The target is proteasome assembly chaperone 3: MMEVQSTYPITKKGAVLLDGKHVDVALTTFEDRFLLVITQYQKFGTLVHVTRDNLPLDKREEIYSTRVLLGNDEPVTHVFARNIAKHVLKTHSKPLLLSIALEDYTPQVMKGIEKVIQDYLI

The starting binder is an antibody Fv, with heavy and light chains each numbered sequentially: VH: QVQLVQSGSEVKKPGASVKVSCKASGYTFTDYNISWVRQAPGQGLEWMGWINPNNGNTKYGNNLQGRVTVTTDTSTATAYMEVRSLTSDDTAVYYCARWLGPLIFNEDDVWGQGTLVTVSS VL: DVVMTQSPLSLPVTLGQPASISCRSSQSLSYSGVGSFLNWFQQRPGQSPRRLIYKGSERDSGVPDRFSGSGSGTTFTLKISRVEAEDVGIYYCMQTLQEPLTFGQGTKVEIK

This is the structural model for those sequences.
């Protein structure tokens, strides 16, 4: 009999205060994917699918494909999604489903959220 | 069953170092941070810092910077906390705990049983 | 650092009667839509701490409903509606807004 201790899904939740505004962050790990919700409005916002490329690019092992499934498809969304994927998918090949509802995509807000993810959620 | 089991009590002289272990079981060790908290005799709780076993990131409390190092060994699911240059003020029970970080509204906390470290001349 | 101040530091209570513990922070721990960055812990004699309340008012799994947390801003209260013998111990509040995480001094609850 094989004993497996991993029971999915596993959810980690947190909040961060950025520029006096509350941002909720939740990372749910499924057997086959990650779901990461980042929201100021308790809304879905923009939904982005992120995959780690499996191509044998010896010098480019952190290439991530991003696709907006719902919401505004803007360059900053893809940049933020790739930055998040660097942390979440660093040691995993599972796809990431990312829901982002932010008022502003300032560098300070994006960096603050990435640090919460890096320090506490992964 | 999620469990944190710490190493036994220690008696040290001033100037020495101590390293306390915290072995985790019943969950995926790299999925959760480990925090360290101490409690001097008859005193309250003092947060010392945390480590993320997945990436090795750490944060320390202000009062112990430079003297405290936390580490993990993921192959044995064990966290370690070392205090260097001990003084009598470091006499305390040292606890490890899962999910004791800032900004996290998470579901369960799990604590080790505590390790008494006595620093005496 | 956020300073947490508890009162009273010693609370003798009669079995079956209510108990109330106050915690004050040096800055606001409450923000719209979040609840409060404040936890309550119980430490029974000879045991490790156990979280009772998170987000200022949410009971942890397995915590009896006689425990409740309330408050906002800089003032928070832990209430035990009917004290039982197993409730003896020291109760701590802790802010989770920012590092370093800081605890109140503790309130020792004893049966009178």
């Amino acid at each position: 009999m094989m004993e497996v201790q991993s029971t999915y899904p596993i959810t980690k939740k947190g909040a961060v205060l950025l520029d006096g505004k509350h941002v909720d962050v939740a990372l749910t790990t499924f057997e086959d994917r990650f779901l990461l919700v980042i929201t100021q409005y308790q809304k879905f916002g923009t939904l982005v699918h992120v995959t780690r490329d499996n191509l044998p690019l010896d010098k480019r092992e952190e290439i991530y494909s991003t696709r907006v499934l719902l919401g505004n498809d803007e360059p900053v969304t893809h940049v933020f999604a790739r930055n998040i994927a660097k942390h979440v998918l660093k040691t995993h090949s599972k796809p990431l489903l990312l829901s982002i509802a932010l008022e502003d995509y300032t560098p300070q807000v994006m960096k603050g959220i990435e640090k919460v993810i890096q320090d506490y959620l992964i | 069953q999620v469990q944190l089991v710490q190493s036994g009590s220690e008696v040290k002289k001033p100037g020495a170092s101590v390293k306390v272990s915290c072995k985790a079981s019943g969950y995926t060790f790299t999925d959760y941070n480990i925090s360290w908290v101490r409690q001097a005799p008859g005193q309250g709780l003092e947060w010392m810092g945390w480590i993320n076993p997945n990436n090795g990131n750490t944060k320390y409390g202000n009062n112990l910077q430079g003297r405290v190092t936390v580490t993990t060994d993921t192959s044995t699911a064990t966290a370690y906390m070392e205090v260097r240059s001990l003084t009598s003020d470091d006499t305390a029970v040292y606890y490890c705990a899962r999910w004791l970080g800032p900004l996290i509204f998470n579901e369960d906390d799990v604590w080790g049983q505590g390790t008494l470290v006595t620093v005496s001349s | 650092d956020v300073v947490m101040t508890q009162s009273p530091l010693s609370l003798p209570v009669t079995l079956g009667q209510p108990a109330s513990i106050s915690c004050r922070s040096s800055q606001s721990l409450s923000y719209s839509g979040v609840g409060s960055f404040l936890n309550w812990f119980q430490q029974r004699p000879g045991q490790s701490p156990r979280r009772l309340i998170y987000k200022g008012s949410e009971r942890d799994s397995g915590v009896p409903d006689r425990f409740s947390g309330s408050g906002s801003g800089t003032t928070f209260t832990l209430k035990i509606s009917r004290v039982e013998a197993e409730d003896v111990g020291i109760y701590y509040c802790m802010q989770t807004l920012q590092e370093p995480l800081t605890f109140g001094q503790g309130t020792k609850v004893e049966i009178k």

All structures and binding effects here are computed rather than measured, so they may be mistaken.

Does heavy N52->P + light G33->S make the binder bind better? No, predicted binding is far worse. Heavy N52, in CDR-H2, hydrogen bonds to the backbone of target Q118, D119 and I122, at the end of a helix, while light G33 has no lasting contact. The variant cannot be placed reliably on the target. Proline cannot donate those bonds, a plausible cause, though the serine may contribute.

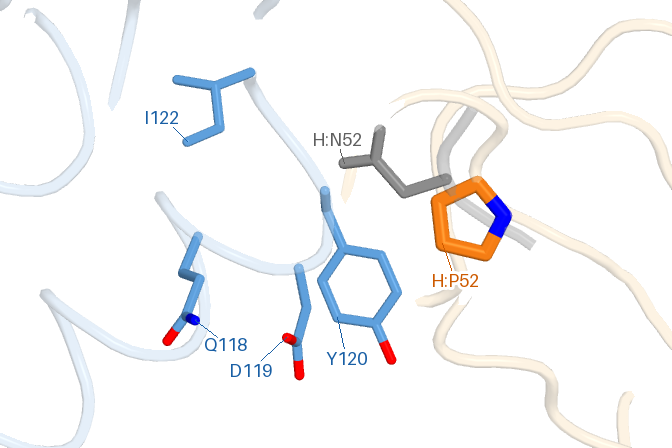
Heavy N52->P beside target Q118, D119, Y120 and I122, with the old side chain gray, the new one orange and the target blue. The close-ups each come from a single predicted structure, whose polar contacts are dashed; the text counts only contacts that most of the models share.

Would heavy W99->A improve the binder? Probably not; it looks worse. Heavy W99, in CDR-H3, makes no consistent contact with the target, yet with alanine the modelled binding position becomes uncertain. No lost contact explains this, but the large ring may support the loop's shape.

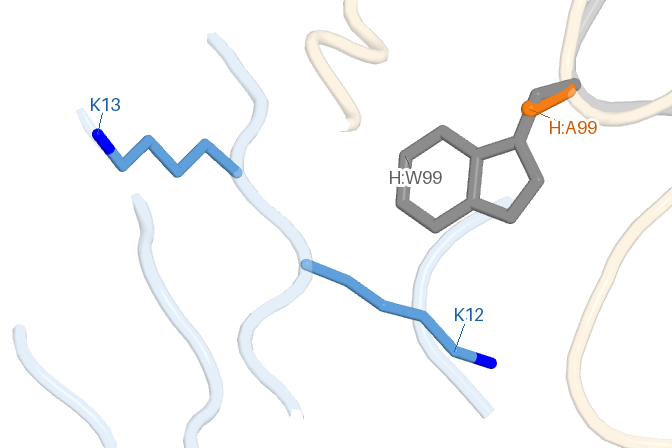
Heavy W99->A with target K12 and K13.

Does the heavy N52->D variant hold onto the target as well as before? No, it is predicted to hold on far less well, and it finds no dependable placement. Aspartate has nearly the shape of asparagine but lacks the amide NH2 that can donate hydrogen bonds to backbone carbonyls. Shape alone seems insufficient here.

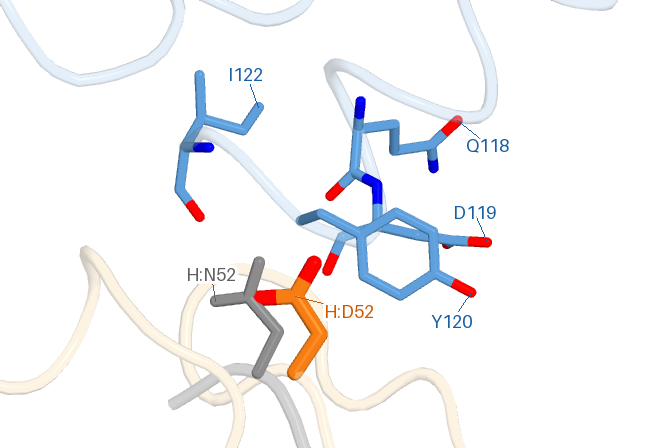
Heavy N52->D, laid onto the earlier design's pose, with target Q118, D119, Y120 and I122.

Does heavy N52->L retain, exceed or fall short of the binding of the running best, still the starting design? It falls far short in the prediction, again without a trustworthy pose. Leucine is similar in size and uncharged, but cannot hydrogen bond through its side chain. The likely common thread is the loss of a donor facing the target's helix end.

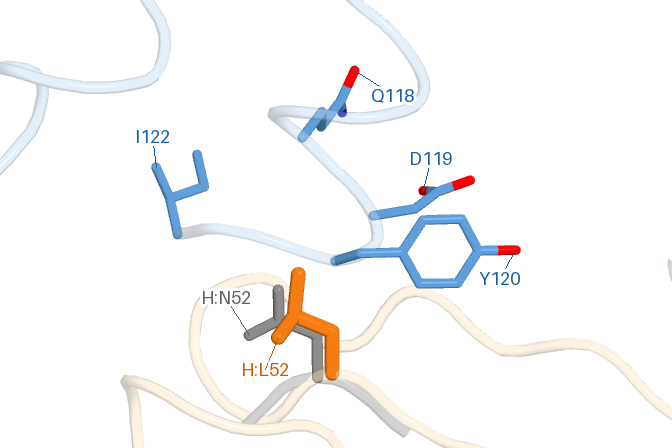
Heavy N52->L, laid onto the earlier design's pose, with target Q118, D119, Y120 and I122.

Does light Y31->E leave binding unchanged? No, predicted binding goes up, and this variant becomes the running best. In CDR-L1, the tyrosine rests against target L17, whereas the glutamate hydrogen bonds to the backbone of target H22. An acid may also suit the neighboring target K21. Elsewhere, heavy L103 gains contact with target V116 and heavy N106 with target K13, suggesting that CDR-H3 settles in more closely.

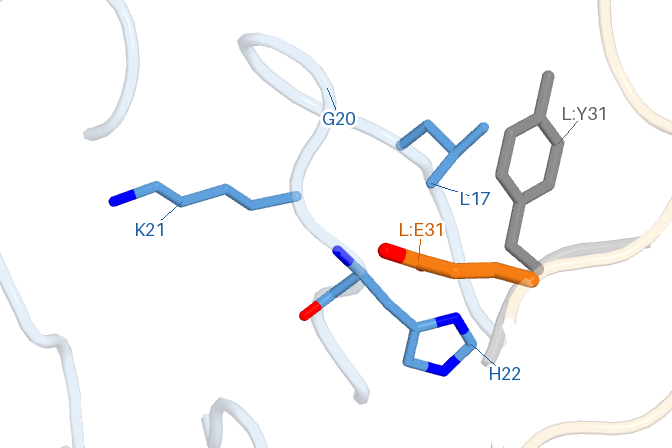
Light Y31->E with target L17, G20, K21 and H22.

Would you agree that heavy N33->V + light L97->Y beats the running best? You should disagree, since it is computed to bind far worse. Heavy N33, in CDR-H1, hydrogen bonds to the backbone of target D119, and light L97, in CDR-L3, lies against target L17. The variant's position on the target is unresolved. Valine's side chain cannot form that bond and tyrosine may crowd a leucine-sized space, so either could be responsible.

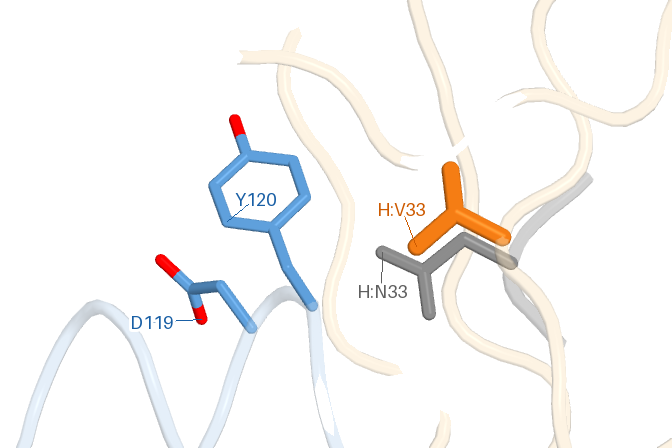
Heavy N33->V with target D119 and Y120.

Does heavy N52->I + heavy P102->I strengthen binding? No, it is expected to be far weaker, and no reliable complex emerges. Isoleucine is another side chain unable to make the hydrogen bonds of heavy N52. Heavy P102 sits against target Y120 and probably stiffens CDR-H3, but its share of the loss cannot be separated out.

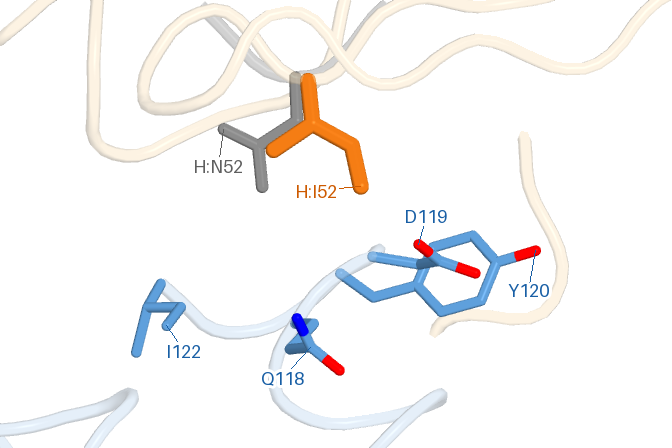
Heavy N52->I, laid onto the earlier design's pose, with target Q118, D119, Y120 and I122.

Would light F37->Y + light L97->F make a better binder? Probably not; it looks far worse. Light F37 covers target A15, V16 and H22, and light L97 meets target L17. Both substitutions add bulk against these strands, and the modelled pose becomes doubtful. Both variants with an aromatic ring at light 97 fare badly, hinting at limited room, although neither tests that change alone.

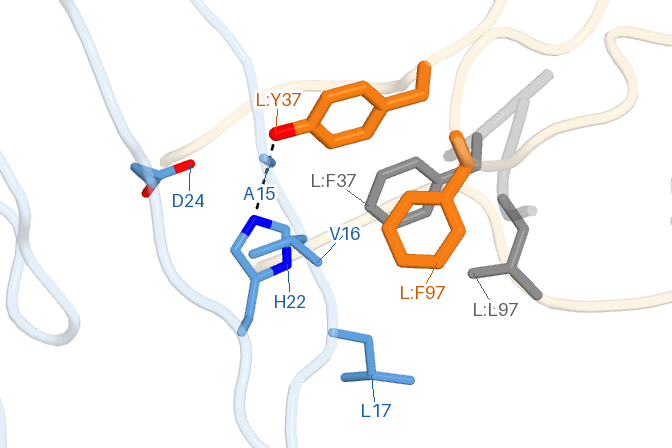
Light F37->Y + light L97->F with target A15, V16, L17, H22 and D24.

Does the heavy N54->R variant keep as firm a grip as the running best? No, its predicted grip is weaker. This CDR-H2 position contacts target I122 with either side chain, so the arginine finds no new partner. Heavy K59 also comes close to target K115, a pairing of like charges that may be unfavorable, though the contacts do not settle the cause.

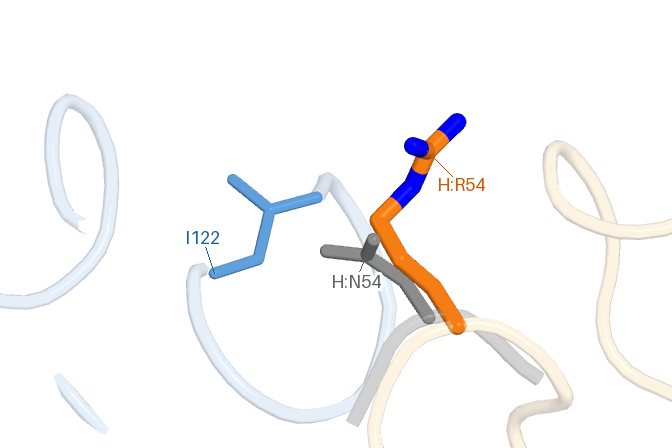
Heavy N54->R with target I122.

Does heavy L103->I + light G56->E match, exceed or fall below the running best? It exceeds it in predicted binding, and both substitutions are carried forward. Like the leucine, heavy I103 nestles among target A15, V16, V116 and Y120, between strand and helix. It also restores a backbone hydrogen bond with target A15 that the starting design has, perhaps because branching close to the backbone favors a strand shape. Light 56, in CDR-L2, has no stable target contact before or after, but an indirect contribution remains possible.

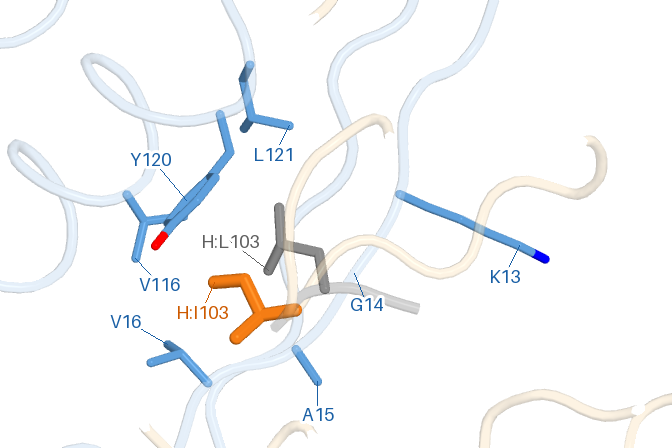
Heavy L103->I with target K13, G14, A15, V16, V116, Y120 and L121.

Does binding stay the same with heavy G26->Y + heavy Y27->M? No, computed binding goes down. Neither original CDR-H1 residue contacts the target steadily, and the new ones only graze its N-terminal end, the tyrosine at E3 and the methionine at E3 and Q5. Heavy F105 gains contact with target K12 but loses target G14, and heavy I103 loses both its hydrogen bond and its packing with target A15. Faint outer contacts seem a poor trade for that central pairing.

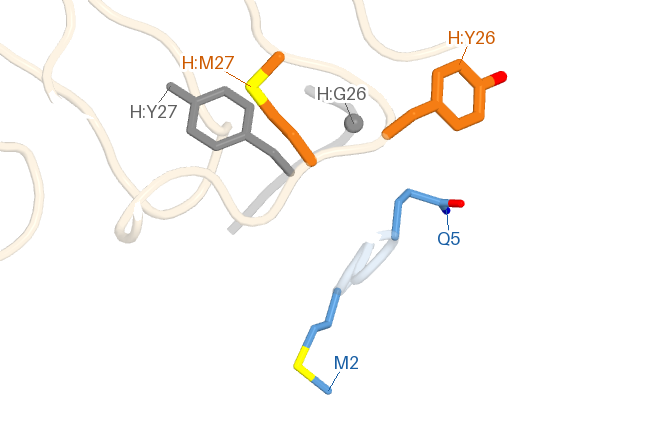
Heavy G26->Y + heavy Y27->M with target M2 and Q5.

Is it fair to claim that heavy D31->I + light V34->T outdoes the running best? Yes, it is predicted to bind far better and becomes the new running best. Heavy 31, in CDR-H1, keeps its backbone hydrogen bond to target K12, and the isoleucine adds a hydrophobic contact with target I10. Light T34 leans on target H22 just as the valine does. The added contact is the more visible explanation, but the gain belongs to the pair.

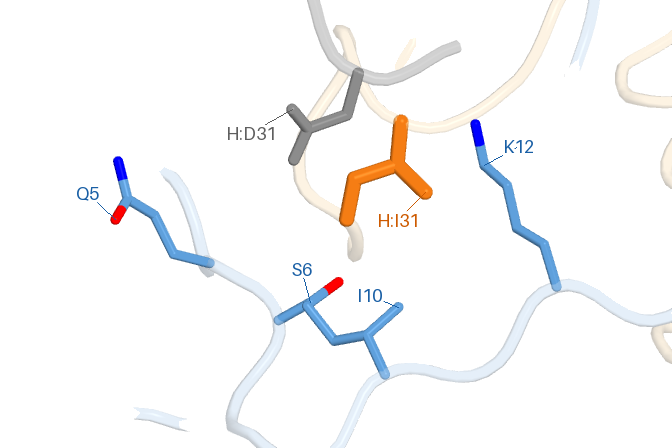
Heavy D31->I with target Q5, S6, I10 and K12.

Does heavy N33->Y tighten binding? No, modelled binding is far worse, with no convincing placement. The asparagine reaches the backbone of target D119, and the much longer tyrosine probably cannot make the same bond in that space. Because this substitution comes alone, it shows that heavy 33 is sensitive in its own right.

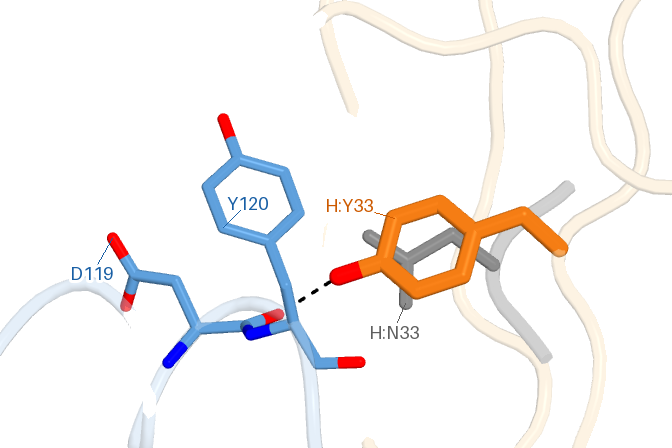
Heavy N33->Y with target D119 and Y120.

Would heavy N33->T + heavy F105->M improve on the running best? Probably not; it looks far worse. Threonine loses the bond to target D119 and only brushes it and Y120. Heavy F105 pairs backbones with target K13 and lies over G14 and A15, whereas methionine merely skims K13. Heavy N52 loses its bond to target Q118, heavy I103 its bond to target A15, and heavy Y32 its contact with target K12. A new hydrogen bond from heavy W50 to target Y120 and contact between heavy I103 and target G14 apparently cannot compensate, and the blame cannot be divided between the substitutions.

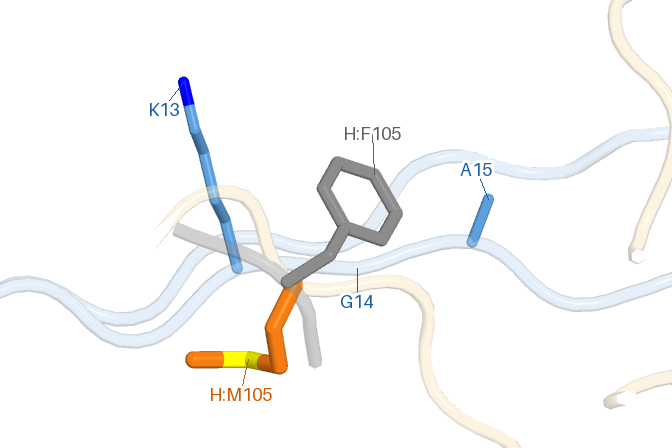
Heavy F105->M with target K13, G14 and A15.

The best design overall carries heavy D31->I + heavy L103->I + light Y31->E + light V34->T + light G56->E. It has a confidently modelled interface and is predicted to bind far better than the start.

Its sequence is: VH: QVQLVQSGSEVKKPGASVKVSCKASGYTFTIYNISWVRQAPGQGLEWMGWINPNNGNTKYGNNLQGRVTVTTDTSTATAYMEVRSLTSDDTAVYYCARWLGPIIFNEDDVWGQGTLVTVSS VL: DVVMTQSPLSLPVTLGQPASISCRSSQSLSESGTGSFLNWFQQRPGQSPRRLIYKESERDSGVPDRFSGSGSGTTFTLKISRVEAEDVGIYYCMQTLQEPLTFGQGTKVEIK

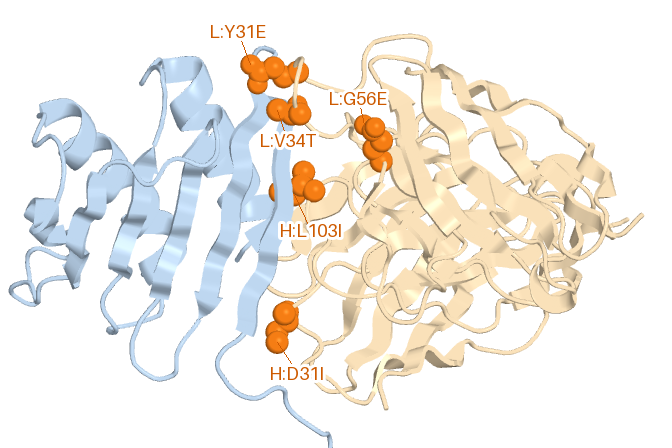
The whole final complex, with the target pale blue, the binder pale orange and side chains that differ from the start as orange spheres.

For this target, the predictions favor a binder that grips both the helix end and the neighboring strands. At the helix end, they favor asparagine at heavy 33 and 52, hydrogen bonding to the backbone around target D119. Along the strand, they favor heavy I103 and F105 pairing backbones with target A15 and K13, and hydrophobic side chains such as heavy I103 and I31 meeting target V116, Y120 and I10. On the light chain, they favor glutamate at 31, which in the final model bonds to the backbone of target H22 and forms a salt bridge with K21, with F37 and L97 kept against target L17. They argue against replacing either key asparagine, trimming heavy W99 to alanine, putting arginine at heavy 54, enlarging light 37 and 97 together, or reaching for the target's N-terminus at the expense of the strand pairing.